Reading a nanobody interface, edit by edit

The target is a DUF4313 domain-containing protein from Roseburia, and the sequence used here may be just one domain of it. The site lies mostly across its strands, with loops and helical residues alongside.

Target sequence: MNEEIKVIKDDRGVEYKCLTYTSHFTGETDVAFDIQQYMNNGNMYIGLGCNEEGYLEPFADLTVNLGDTTPNYCAYVDTNNLPDAETFIADNELGTFTGFVKRSGYCEYPLYMFNPDKLRELCPDGLAMYEKNKGIVSENKQKNETR

Starting nanobody: EVQLVESGGGLVQAGDSLRLSCTASGRTSSIYAVAWFRQAPGKEREFVSVIRLRTLPTDYADSVRGRFSISADSAKNTVYLQMNSLKPEDTAVYYCAVDTTFSRGLSRSEEYYDHWGQGTQVTVSS

Predicted structure:
């Protein structure tokens, strides 16, 4: 196993850390991570992108926003559009199924607690912004500010 | 390739409203954010507003915050800039621009935007 994290590069030379998503339908695809927040409730968004002719294009949204506020680092996983998503999460140690499932329409979506250390490795700027906007303070940080 | 068409500009009086539209065509799946910039004669182009698609967070220049509102209609591949309480200093050519870089947050900087429209003139008279 290569200890270095795999990287994909767009035509502008921007590098994206990636993992391999294995699909029963399309085979293996190297996917980069986009971590953001949904505007309406601040829930974590995780999008997956792949290299298409020198651009990073959407491969799929790993998460789905179902309206209710989720706990920090938790998100509903879009197993409807990504039937291999739970295997992808487990194989890469990205998170743990919480046991909660939410129904929306004709679909059920499992709630996962994502591993912040893995997310930070894959998309450090996105996770840092998520943490800042949620007001999350790392237990390892020193309290250097007196204000 | 991405193509952008602005519309909705015109001549109005101070205090009036206008709504600008930016409609995208072509390779629209790679658009992650849409911004409005404006350029008055003899001035540098300046940031007005931005929206990130999919998750829809927004940002505004301080000079327009509370008066302008950006929104998106993904079904029409269109982003709108609602401009209320217009002032003569809002007079400018308004440009829409798109960021096609994956996994980037919102930015006010022009260098983030790689495709630009031709612009639509907004003129606010007293």
């Amino acid at each position: 196993m290569n200890e270095e994290i795999k990287v994909i590069k767009d035509d502008r030379g921007v590098e994206y850390k990636c993992l391999t998503y294995t699909s029963h339908f399309t085979g293996e695809t190297d996917v980069a991570f986009d971590i953001q927040q949904y505007m309406n409730n601040g829930n974590m968004y995780i999008g997956l992108g792949c290299n298409e002719e020198g651009y990073l294009e959407p491969f799929a949204d790993l998460t789905v926003n179902l309206g209710d506020t989720t706990p920090n680092y938790c998100a509903y996983v879009d197993t409807n559009n990504l039937p291999d998503a739970e295997t992808f999460i487990a194989d890469n140690e990205l998170g743990t199924f919480t046991g909660f499932v939410k129904r929306s329409g004709y679909c059920e979506y499992p709630l996962y607690m994502f591993n912040p250390d893995k997310l930070r490795e894959l998309c450090p700027d996105g996770l840092a912004m998520y943490e800042k906007n949620k007001g999350i303070v790392s237990e390892n940080k020193q309290k250097n500010e007196t204000r | 390739e991405v193509q952008l068409v602005e519309s909705g500009g015109g001549l109005v009086q101070a205090g009036d409203s206008l709504r600008l539209s930016c409609t995208a065509s072509g390779r629209t799946s790679s658009i992650y954010a849409v911004a409005w910039f404006r350029q008055a004669p003899g001035k540098e182009r300046e940031f007005v507003s931005v929206i990130r698609l999919r998750t829809l967070p927004t940002d505004y220049a301080d000079s327009v915050r509370g008066r302008f509102s950006i929104s998106a209609d993904s079904a029409k591949n269109t982003v709108y800039l609602q401009m209320n309480s217009l002032k003569p200093e809002d007079t400018a050519v308004y440009y829409c621009a798109v960021d096609t870089t994956f996994s980037r947050g919102l930015s006010r900087s022009e260098e983030y935007y790689d495709h630009w429209g031709q612009g639509t003139q907004v003129t606010v008279s007293s």

The structures and every effect on binding are computed, and none has been measured. Residues are numbered sequentially along each chain, without an antibody numbering scheme. Each trial edits the best design so far, called the incumbent, and is compared with it.

Q: True or false: changing the binder's Arg27 to Ile is predicted to beat the incumbent, our starting nanobody.

A: False, it is predicted to underperform. Arg27, in CDR1, forms a salt bridge with target Glu57, hydrogen bonds to the Glu52 backbone and rests against Tyr55. Isoleucine can make neither polar interaction, a likely cost beside these acids, and the variant cannot be placed reliably.

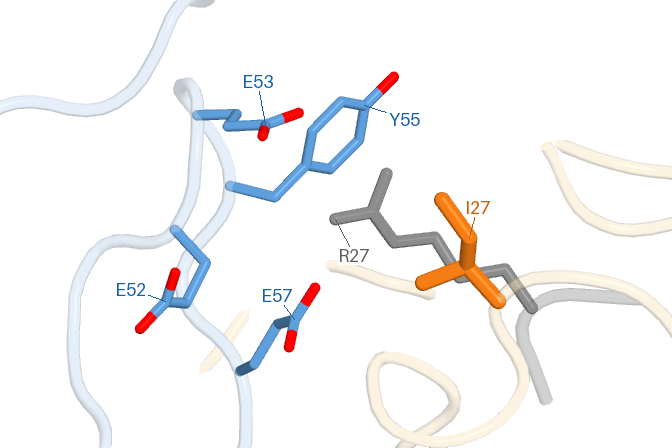
Arg27 to Ile near target Glu52, Glu53, Tyr55 and Glu57, with the old side chain gray, the new one orange and target residues blue. Only one of the repeated predictions is pictured each time, with dashes for its possible hydrogen bonds; the text follows the consensus of the predictions, so the two can differ.

Q: Is the binder with Gly105 to Leu predicted to bind worse than the incumbent?

A: No, it is predicted to be better. This CDR3 glycine has no lasting contact, whereas leucine reaches target Asp125 and Met129 in the helical part of the site. A nonpolar side chain suits methionine, and the added packing probably explains the gain. Leu105 is carried forward.

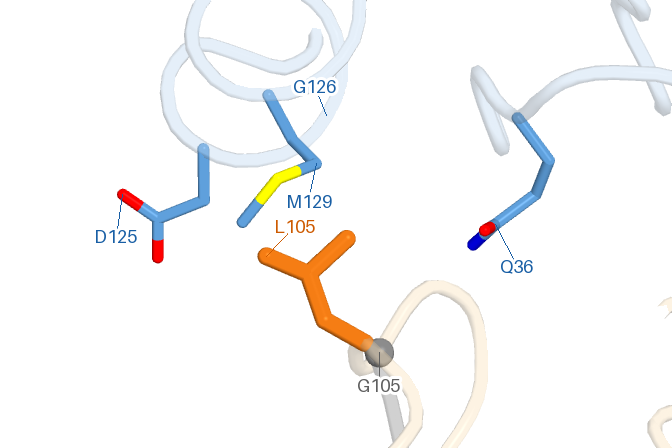
Gly105 to Leu beside target Gln36, Asp125, Gly126 and Met129.

Q: Do the binder edits Ser29 to Phe and Leu105 to Phe together reduce predicted binding?

A: Yes, they reduce it. In CDR1, Ser29's hydrogen bond to target Glu57 gives way to a glancing contact with Pro58. Phe105 keeps leucine's partners and adds target Gln36 and Gly126, and binder Arg27 and Ser103 gain hydrogen bonds, yet the pair still loses. Neither edit can be blamed individually.

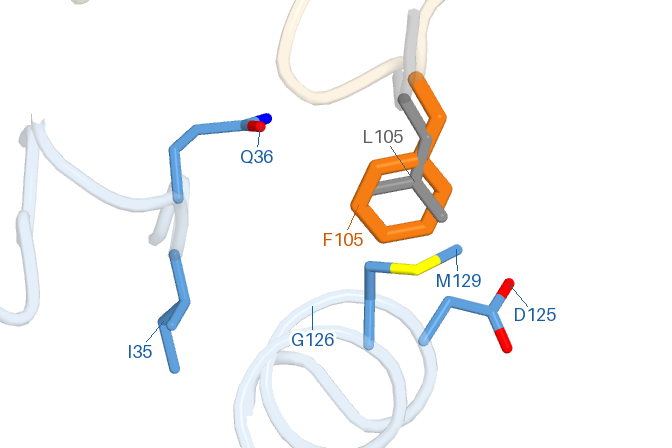
Leu105 to Phe among target Gln36, Asp125, Gly126 and Met129.

Q: How is the binder with Thr58 to Pro expected to bind, compared with the incumbent?

A: It is expected to bind more weakly. Thr58, in CDR2, only grazes target Met39, and proline loses that touch. Binder Thr55 also trades target Gln37 and Tyr38 for Gln36, and CDR1 contacts shift. Proline's rigid backbone may reshape the loop and disturb its neighbors.

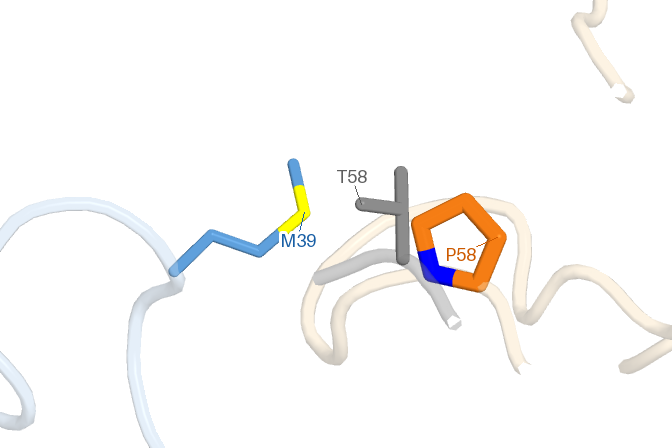
Thr58 to Pro near target Met39.

Q: Is the modelled interaction likely to be reinforced by the binder edit Leu105 to Tyr?

A: No, it is likely to be badly undermined. Tyrosine keeps target Met129 and reaches Gln36 but loses Asp125. That swap hardly explains so large a drop, though a rigid ring may fit here less well than leucine, which would agree with the phenylalanine trial.

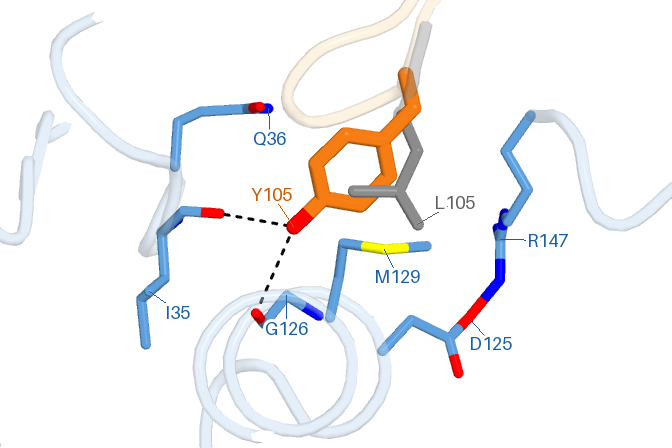
Leu105 to Tyr near target Gln36, Asp125 and Met129.

Q: True or false: the binder with Asp114 to Phe is predicted to outperform the incumbent.

A: False, it is predicted to fall short. Asp114, in CDR3, forms a salt bridge with target Arg12. Phenylalanine lies against that arginine but cannot balance its charge, the likely problem. Binder Thr55 also loses its backbone hydrogen bond to target Met39.

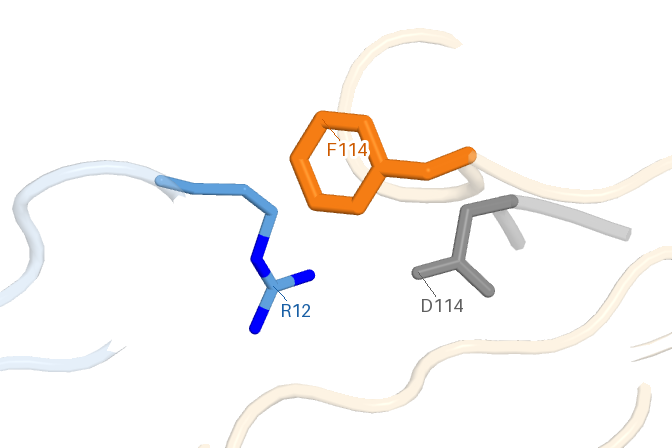
Asp114 to Phe beside target Arg12.

Q: Is the binder with Thr55 to Ile and Phe102 to Ala predicted to bind worse than the incumbent?

A: Yes, far worse in the prediction. Thr55, in CDR2, sits against target Gln37, Tyr38 and Tyr45 and bonds backbone to backbone with Met39. Phe102, in CDR3, nestles among target Tyr16, Ala32, Phe33, Asp34, Leu48, Gly49 and Leu56. The variant has no dependable placement. Alanine would leave that largely nonpolar patch uncovered, but the trial cannot separate the edits.

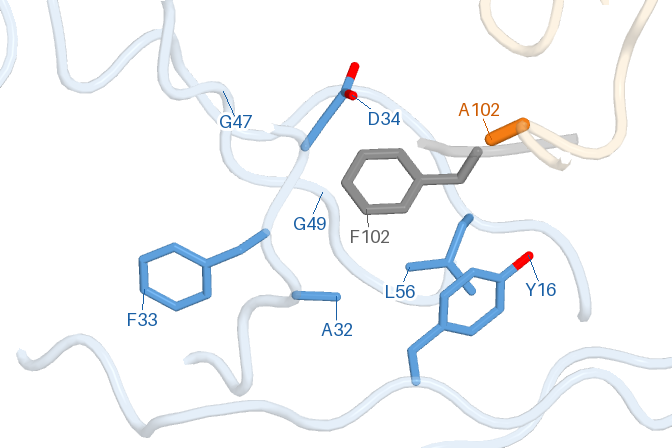
Phe102 to Ala, laid onto the earlier design's pose, among target Tyr16, Ala32, Phe33, Asp34 and Leu56.

Q: Do the binder edits Tyr32 to His and Arg104 to Tyr reduce predicted binding?

A: Yes, sharply. Tyr32, in CDR1, hydrogen bonds to the backbone of target Leu56 and leans on Pro58, while Arg104, in CDR3, merely brushes Gln36. The shorter histidine might miss that backbone, but the variant's position is uncertain and either edit could be responsible.

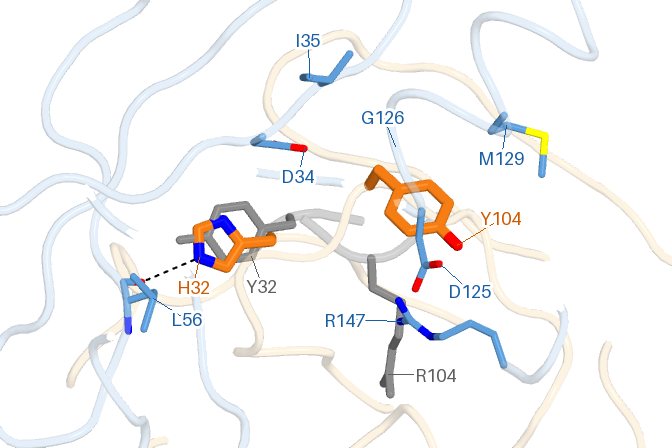
Arg104 to Tyr and Tyr32 to His, with target Asp34, Leu56, Asp125 and Met129.

Q: How is the binder with Thr100 to Trp expected to compare with the incumbent?

A: It is expected to bind less tightly. Thr100, in CDR3, hydrogen bonds to target Arg12 through both backbone and side chain. Tryptophan abandons those bonds and lies against target Tyr55 instead, while binder Tyr32 and Thr55 lose some packing. The aromatic contact seems a poor trade.

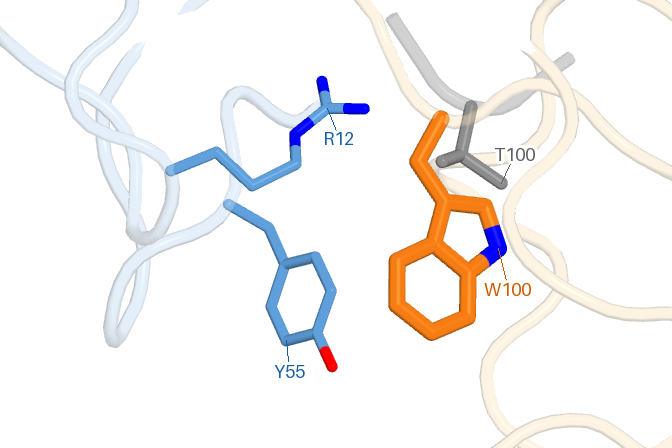
Thr100 to Trp with target Arg12 and Tyr55.

Q: Is the modelled interaction likely to be reinforced by the binder edit Ser103 to Tyr?

A: No, it is likely to be greatly weakened. Ser103, next to Phe102 in CDR3, sits against target Asp34. With tyrosine there, no trustworthy arrangement emerges. The ring may be too big for a spot so close to the target's strand.

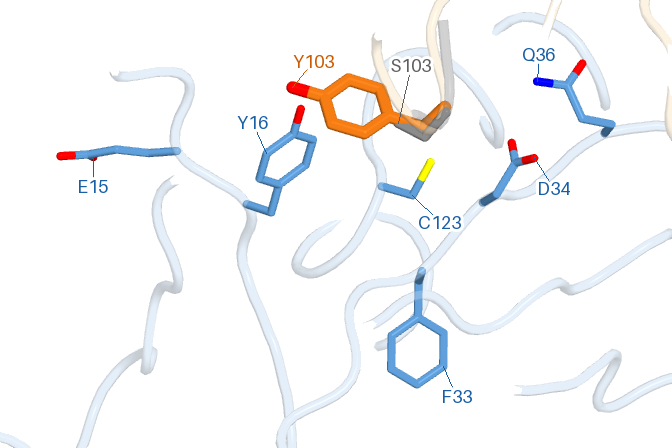
Ser103 to Tyr near target Tyr16, Phe33, Asp34 and Gln36.

Q: True or false: the binder with Ser103 to Ala is predicted to outperform the incumbent.

A: True, it is predicted to do better. Alanine touches target Asp34 just as serine does, so the contacts don't explain the gain. Taken with the tyrosine result, it suggests the position needs smallness and can spare the hydroxyl. Ala103 joins Leu105 in the incumbent.

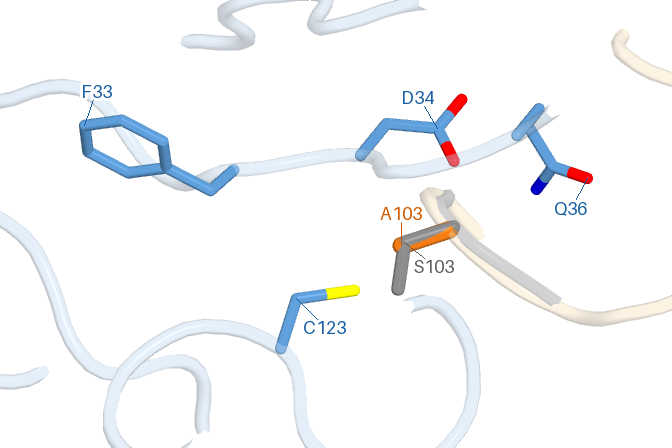
Ser103 to Ala beside target Phe33, Asp34 and Gln36.

Q: Is the binder with Arg27 to Phe predicted to bind worse than the incumbent?

A: Yes, it is predicted to be worse. Arg27 now forms salt bridges with target Glu53 and Glu57, besides touching Glu52 and Tyr55. Phenylalanine holds none of these contacts, and binder Ser30 takes over hydrogen bonding to Glu57 from Ser29. As with isoleucine, losing the positive charge is the probable cost.

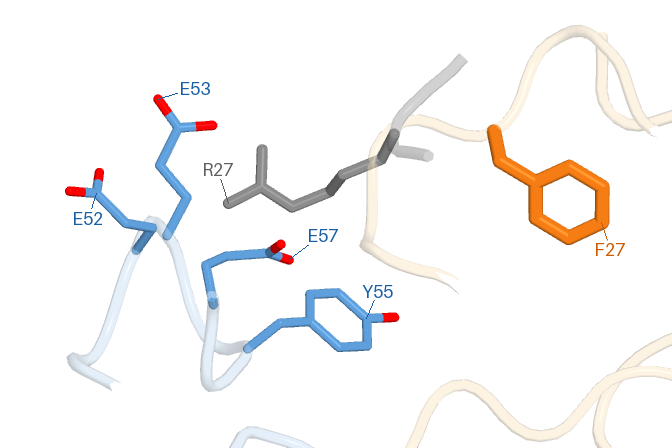
Arg27 to Phe near target Glu52, Glu53, Tyr55 and Glu57.

Q: Does the binder edit Arg54 to Lys reduce predicted binding?

A: No, it increases it. Both residues at this CDR2 position form a salt bridge with target Asp61. Lysine gives up arginine's hydrogen bond to Tyr45 and its contact with Pro58, and instead lies snugly against Tyr45 and Asp61. Its slimmer tip may fit better while preserving the charge. Lys54 is kept.

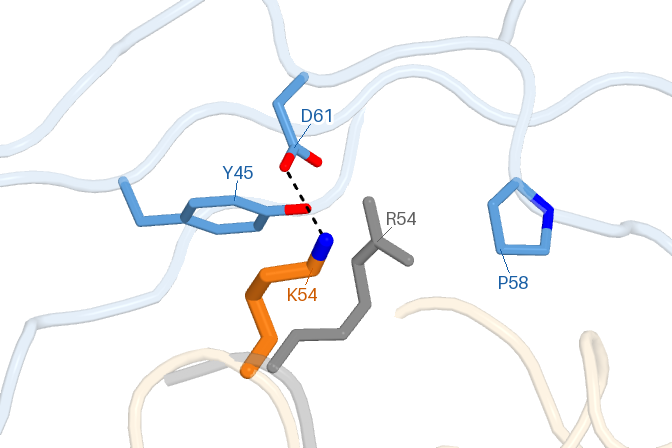
Arg54 to Lys among target Tyr45, Pro58 and Asp61.

Q: How is the binder with Ser30 to Arg and Leu56 to Gly expected to bind, compared with the incumbent?

A: It is expected to bind more tightly. Ser30, in CDR1, only skims target Glu57, whereas arginine forms a salt bridge with it and lies along Tyr55. Binder position 56, in CDR2, grazes target Met39 before and after. Binder Ser29 and Arg52 lose hydrogen bonds to target Glu57 and Gln36, respectively. The new charge pair is a plausible cause of the gain, but neither edit is tested alone. Both are kept.

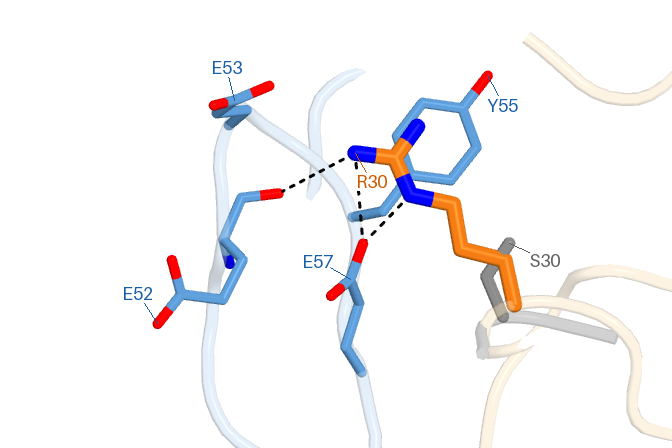
Ser30 to Arg near target Glu52, Glu53, Tyr55 and Glu57.

Q: Is the modelled interaction likely to be reinforced by the binder edit Arg52 to Tyr?

A: No, it is likely left about as it is. Arg52, in CDR2, forms a salt bridge with target Asp34 and rests on Gln36. Tyrosine hydrogen bonds to both and keeps the Gln36 packing, which seems an even exchange. The incumbent retains Arg52.

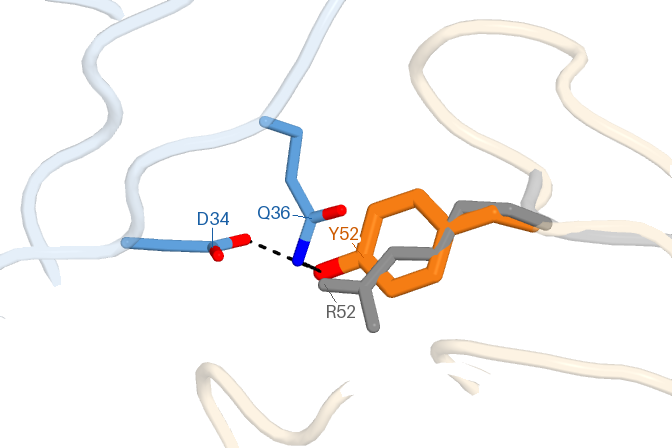
Arg52 to Tyr beside target Asp34 and Gln36.

The best design overall carries Ser30 to Arg, Arg54 to Lys, Leu56 to Gly, Ser103 to Ala and Gly105 to Leu. It is predicted to bind far better than the starting nanobody, and its interface is modelled with confidence.

Final nanobody: EVQLVESGGGLVQAGDSLRLSCTASGRTSRIYAVAWFRQAPGKEREFVSVIRLKTGPTDYADSVRGRFSISADSAKNTVYLQMNSLKPEDTAVYYCAVDTTFARLLSRSEEYYDHWGQGTQVTVSS

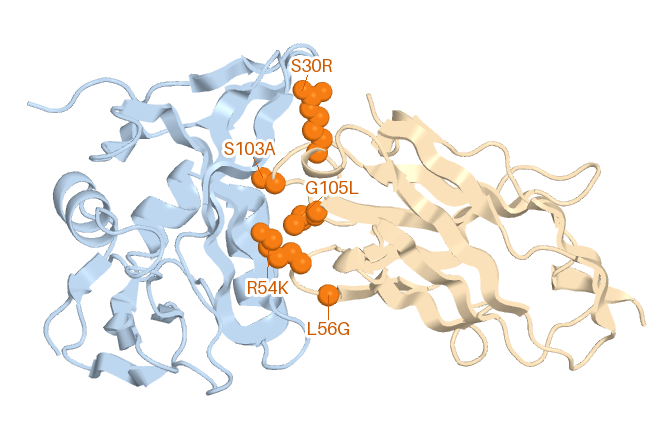
The final complex, with the target pale blue, the binder pale orange and side chains that differ from the start as orange spheres.

So what does this target want? The predictions favor positive charge facing its acids: binder Arg27 at target Glu53 and Glu57, Lys54 at Asp61, and probably Arg30 at Glu57. Target Arg12 is best met by the binder's acidic Asp114 and the hydrogen bonds of Thr100 and Thr101. Binder position 52 accepts either arginine or tyrosine opposite target Asp34.

For packing, the predictions favor a small residue at binder position 103 and leucine at 105, against target Met129. Binder Phe102 covers the nonpolar patch on the strands, while Tyr32 and Thr55 bond to the target's backbone. These look worth preserving, although each is tested only alongside another edit.

The changes to avoid, on these predictions, are nonpolar replacements for binder Arg27 or Asp114, bulky rings at positions 100, 103 and 105, and proline at 58.